# Side-chain replacements in an antibody Fv against a Shewanella CheY-like receiver domain

The target is a CheY-like receiver domain-containing protein from Shewanella: MRILIADDDPVGIEVNKRLIYSYVNFNSINNAYIKTVSNGYEAVDSFRESLIAREPFDLIMLDRGMPCFNGEYALNKIRQLEQRSNYRVKPCHIIIVTSRSPSGDILTISNHCDSYLLKPISVPAIYKILANQTE

The starting Fv, numbered sequentially along each of its heavy (H:) and light (L:) chains: VH: EVQLLESGGGLVQPGGSLRLSCAASGFTVGSHNMMWVRQAPGKGLEWVSSIQRGSGKTFYADTVKGRFTISRDNSKNTLYLQMNSLRAEDTAVYYCARQQSPASPAIRYWGQGTLVTVSS VL: QSALTQPASVSGSPGQSITISCTGTSSDLATMALLSWYQQHPGKAPKLMIYDASSRPSGVSNRFSGSKSGNTASLTISGLQAEDEADYYCSSPAPNIRYVFGTGTKVTVL

Every structure and binding effect described here is predicted by computation, not measured.

## 1. L:P95M

L:P95M, in CDR-L3, performs about as well in silico as the starting design, which remains the baseline. L:Pro95 rests against the target's Asn25, and methionine does the same, while neighboring L:Asn96 gains a hydrogen bond to the target's Ser28. Since a rigid ring and a flexible chain serve about equally, this contact seems undemanding about shape.

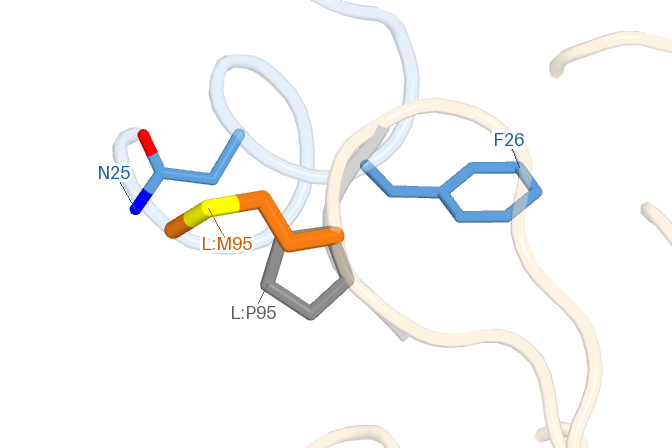
L:P95M beside the target's Asn25 and Phe26, with the old side chain in gray, the new one in orange and target residues in blue. These views use one predicted model apiece and draw its polar contacts as dashes; the text counts only contacts that most of the models share.

## 2. H:A103L

H:A103L is expected to reduce affinity sharply and is dropped. In CDR-H3, H:Ala103 sets its methyl group against Tyr127 on a target helix. With leucine, the complex can no longer be modelled reliably, so there are no new contacts to inspect. The likely problem is space: a spot that fits a methyl group may have no room for a branched side chain.

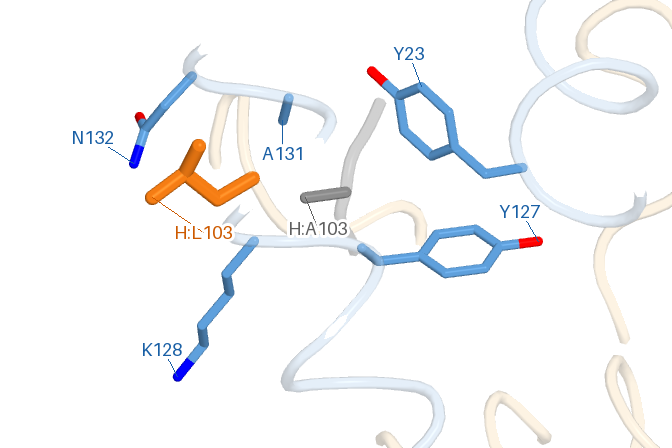
H:A103L with the target's Tyr23, Tyr127, Lys128, Ala131 and Asn132.

## 3. H:Q99E

The H:Q99E variant underperforms badly in silico, leaving the baseline in place. H:Gln99, also in CDR-H3, only grazes the target's Phe26, yet the glutamate version has no dependable binding geometry. The two side chains are almost the same shape, which points to charge. A carboxylate is costly to shield from water, and an aromatic ring offers little compensation.

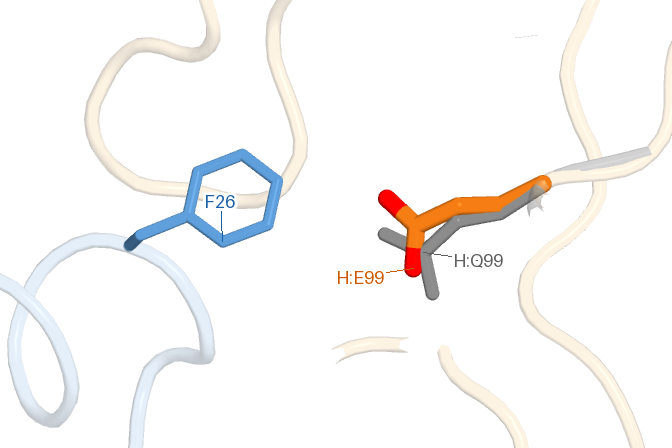
H:Q99E laid onto the earlier design's pose, next to the target's Phe26.

## 4. L:D52Y

L:D52Y is expected to enhance affinity, and this variant becomes the baseline. In CDR-L2, L:Asp52 touches the target's Pro124, whereas tyrosine covers both Val123 and Pro124. This helical patch is nonpolar, so a broad aromatic ring plausibly suits it better than a short, charged side chain.

Other contacts shift too. In CDR-L3, L:Asn96 gains a hydrogen bond to the target's Ser28, and L:Ile97 settles against Phe26. CDR-L1 gives up the L:Asp28 hydrogen bond to Ser22, the L:Leu29 contact with Arg18 and the L:Ala33 contact with Val123. The predicted benefit may therefore reflect this rearrangement as well as the ring itself.

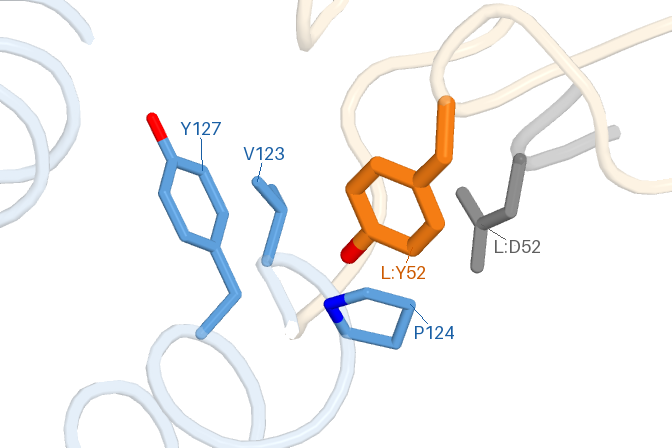
L:D52Y with the target's Val123, Pro124 and Tyr127.

## 5. H:Q100M

H:Q100M leaves predicted affinity essentially unchanged and is not kept. Neither glutamine nor methionine makes lasting contact with the target from this CDR-H3 position. Extra hydrophobicity presumably has little to offer without a surface to lie against.

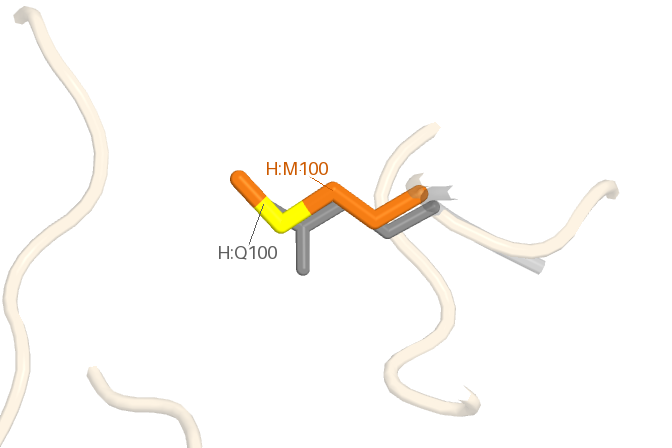
H:Q100M, with no target residue near enough to be drawn.

## 6. H:G54K

With H:G54K, the variant comes out level with the baseline in silico, so glycine stays. H:Gly54 in CDR-H2 has no persistent target contact, while lysine reaches Glu135, the target's last residue, and forms a salt bridge. An ion pair at a chain end probably competes with water and restrains flexible groups, which could cancel its benefit.

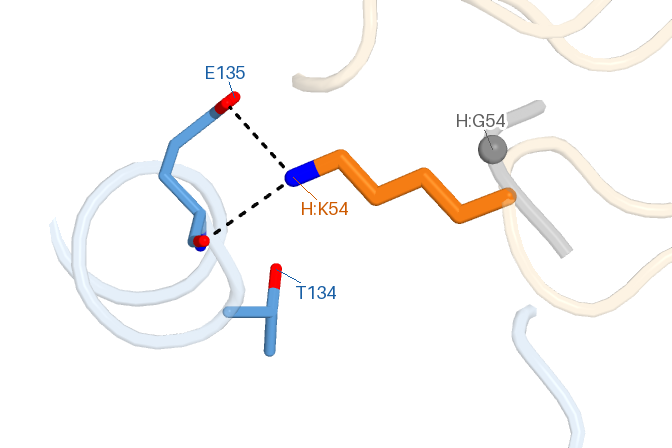
H:G54K with the target's Thr134 and Glu135.

## 7. L:I97P

L:I97P is expected to give a much weaker binder and is discarded. L:Ile97 in CDR-L3 holds the target's Phe26 through both a backbone-to-backbone hydrogen bond and side-chain packing. With proline, the prediction settles on no trustworthy arrangement. Proline has no amide hydrogen to donate and restricts backbone angles, and either property could disrupt this main-chain pairing.

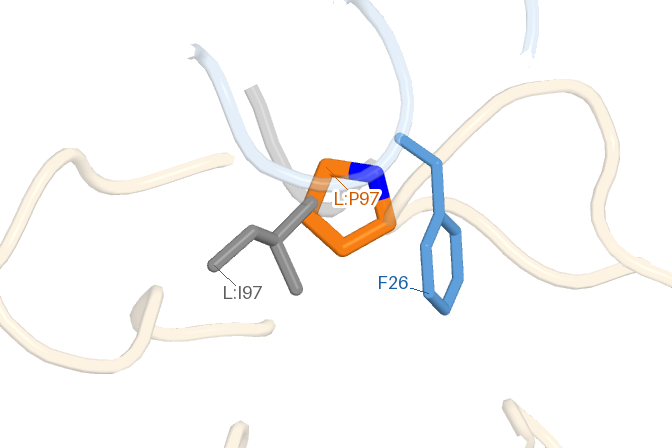
L:I97P next to the target's Phe26.

## 8. L:I97V

L:I97V makes no appreciable difference to expected affinity, and the baseline retains isoleucine. Valine preserves both the backbone hydrogen bond and the side-chain contact with the target's Phe26. It has an ordinary amide and the same beta branching as isoleucine, so the one carbon it lacks appears dispensable.

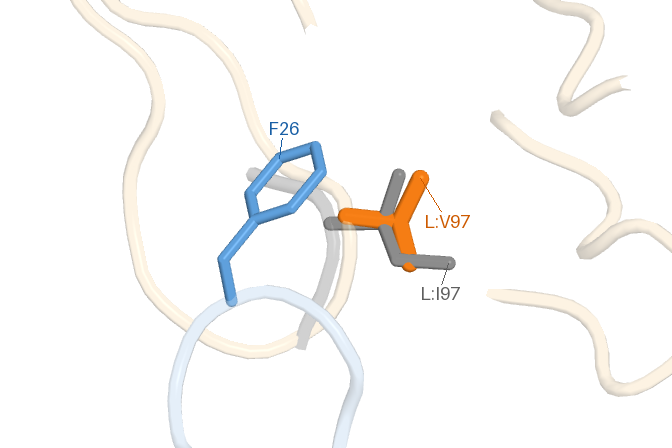
L:I97V beside the target's Phe26.

## 9. H:N33A

The H:N33A variant neither outperforms nor underperforms in silico, and it is not carried forward. H:Asn33 in CDR-H1 only brushes the target's Phe26 and Asn27, and alanine makes no consistent contact at all. In this baseline, the asparagine's glancing touch seems to contribute little.

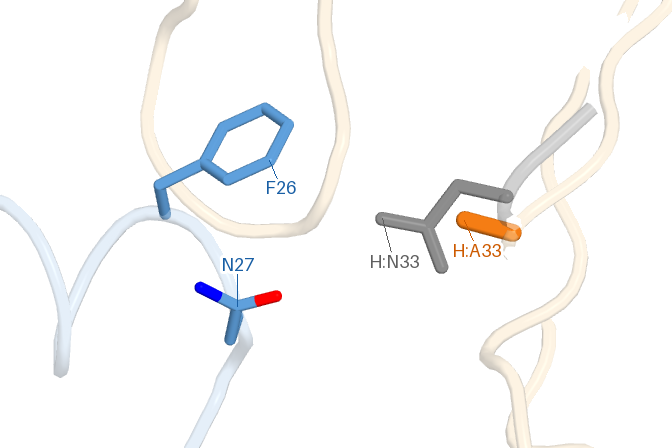
H:N33A with the target's Phe26 and Asn27.

## 10. L:S27G

Predicted binding is about the same with L:S27G, so the baseline stands. L:Ser27 in CDR-L1 has no stable contact with the target, and glycine makes only a faint one with Arg18. Neither the lost hydroxyl nor the added backbone freedom appears to matter much on this fringe of the interface.

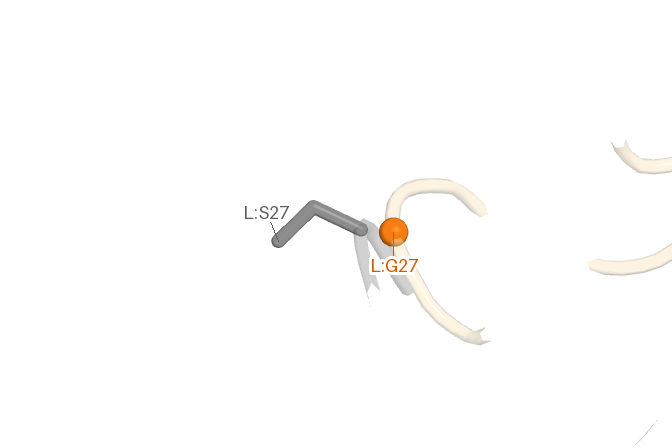
L:S27G, with no target residue within drawing range.

## 11. L:L34Y

L:L34Y underperforms by a wide margin in silico and is set aside. L:Leu34, in CDR-L1, lies against the target's Tyr127, while the tyrosine variant cannot be placed on the target with any certainty. A longer, rigid ring with a polar tip may not fit where leucine does. The aromatic side chain that helps at L:52 apparently does not suit every spot along this helix.

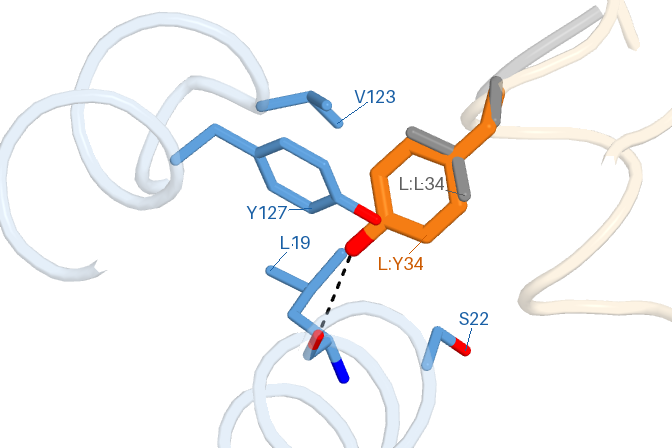
L:L34Y with the target's Leu19, Ser22, Val123 and Tyr127.

## 12. H:S55G

H:S55G is expected to make a stronger binder, and it joins L:D52Y in the baseline. Neither serine nor glycine at this CDR-H2 position holds a contact with the target, so the effect looks indirect. H:Asn33 gains a hydrogen bond to the target's Asn27, and H:Gln52 gains one to the backbone of the target's Ser28. H:Lys57 trades its bond to the Ser28 side chain for one to that residue's backbone.

Glycine can adopt backbone angles that are unfavorable for other residues. It may let the CDR-H2 turn relax so that nearby polar groups line up better with the target.

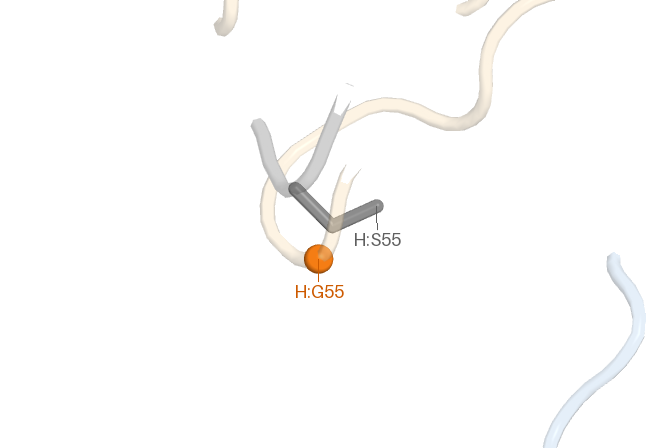
H:S55G, where no target residue lies close enough to be shown.

## 13. L:I97P

Tried on the updated baseline, L:I97P is again expected to cause a large drop in affinity and is not adopted. L:Ile97 now lies against the target's Asn27 as well as Phe26 and still makes its backbone hydrogen bond to Phe26. Proline once more yields no credible model of the complex. The added heavy-chain hydrogen bonds do not seem able to make up for a disturbed CDR-L3 backbone.

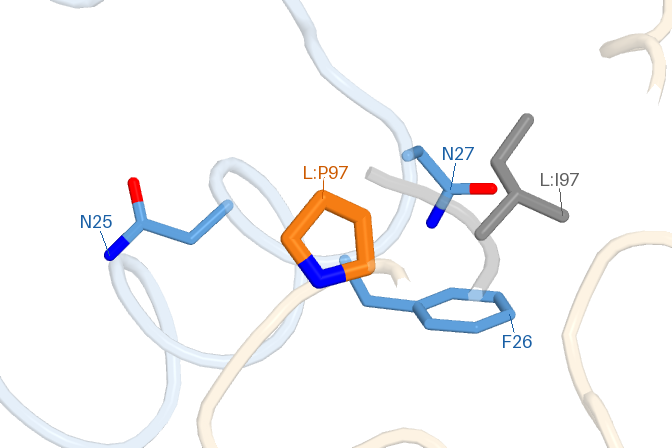
L:I97P laid onto the earlier design's pose, with the target's Asn25, Phe26 and Asn27.

## 14. L:R98E

The L:R98E variant is predicted to be a far weaker binder, so arginine stays. L:Arg98 in CDR-L3 makes only marginal contact with the target's Phe26, yet with glutamate the binding mode becomes uncertain. Direct contacts do not explain so large an effect. The charge reversal might unsettle the loop between L:Ile97 and L:Tyr99, both of which lean on Phe26.

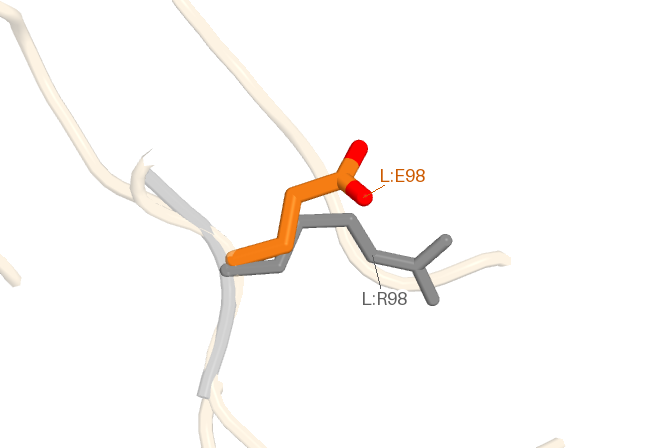
L:R98E laid onto the earlier design's pose, with no target residue near enough to appear.

## 15. L:T31Q

L:T31Q roughly matches the baseline in silico and is left out. Neither threonine nor the longer glutamine sustains a target contact from this CDR-L1 position. Both are polar and uncharged, so exchanging them probably changes little that the target encounters.

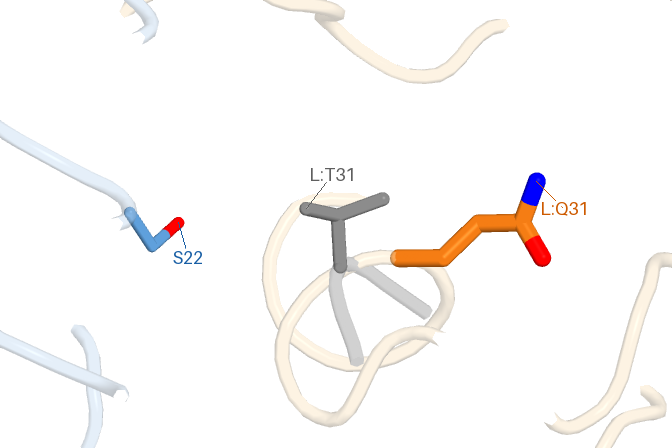
L:T31Q near the target's Ser22.

## 16. L:I97A

L:I97A is expected to reduce affinity, and the baseline keeps L:Ile97. Alanine retains the backbone hydrogen bond to the target's Phe26 but loses the packing against Phe26 and Asn27. Heavy-chain hydrogen bonds also disappear: H:Asn33 to Asn27, H:Gln52 to the Ser28 backbone and H:Lys57 to Asn30.

Together, the variants at this position suggest two requirements. Proline compromises the backbone and fares worst, alanine keeps the backbone but lacks bulk, and valine, tested on the previous baseline, supplies enough of both.

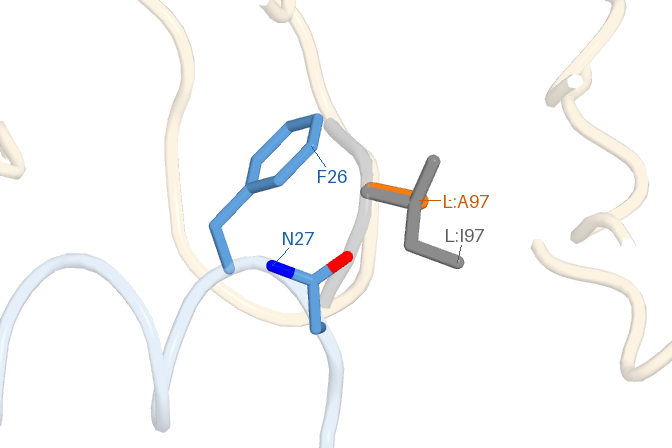
L:I97A with the target's Phe26 and Asn27.

## The resulting design and what the target wants

The best design overall carries L:D52Y and H:S55G. It far outperforms the starting Fv in silico, although its interface is predicted with only moderate confidence.

Its sequence is: VH: EVQLLESGGGLVQPGGSLRLSCAASGFTVGSHNMMWVRQAPGKGLEWVSSIQRGGGKTFYADTVKGRFTISRDNSKNTLYLQMNSLRAEDTAVYYCARQQSPASPAIRYWGQGTLVTVSS VL: QSALTQPASVSGSPGQSITISCTGTSSDLATMALLSWYQQHPGKAPKLMIYYASSRPSGVSNRFSGSKSGNTASLTISGLQAEDEADYYCSSPAPNIRYVFGTGTKVTVL

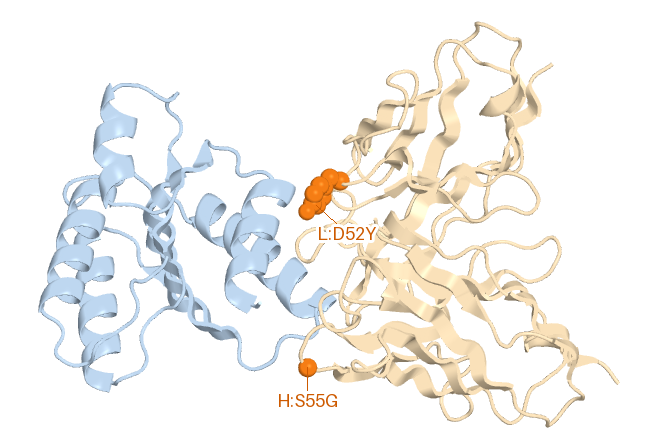
The whole final complex, with the target in pale blue, the binder in pale orange and the side chains that differ from the start as orange spheres.

The predictions favor a binder built around the target's Phe26. L:Pro93, L:Ile97, L:Tyr99 and H:Pro105 surround it with largely nonpolar side chains, while the backbone of L:Asn96 and L:Ile97 hydrogen-bonds to the target's main chain at Asn25 and Phe26. L:97 does best with a branched aliphatic residue such as isoleucine or valine, whereas L:95 accepts either proline or methionine.

On the target helix bearing Val123, Pro124, Tyr127 and Lys128, the models prefer nonpolar contacts matched to the available space. That means tyrosine over aspartate at L:52, leucine over tyrosine at L:34 and alanine over leucine at H:103, which lies against Lys128 in the final model.

The target's Asn27, Ser28 and Asn30 call for polar partners, supplied by H:Asn33, H:Gln52, H:Lys57 and L:Asn96, and glycine at H:55 appears to help position the heavy-chain ones. H:Phe59 also rests on Ser28, and H:Arg53 hydrogen-bonds to the target's Thr134 and the backbone of Ala131 and Glu135, though neither binder position was varied.

The predictions argue against proline or alanine at L:97, added bulk facing Tyr127, and glutamate at H:99 or L:98, even though those last positions hardly meet the target. They offer little reward for a salt bridge to Glu135 or for the peripheral replacements tried at H:100, L:27 and L:31.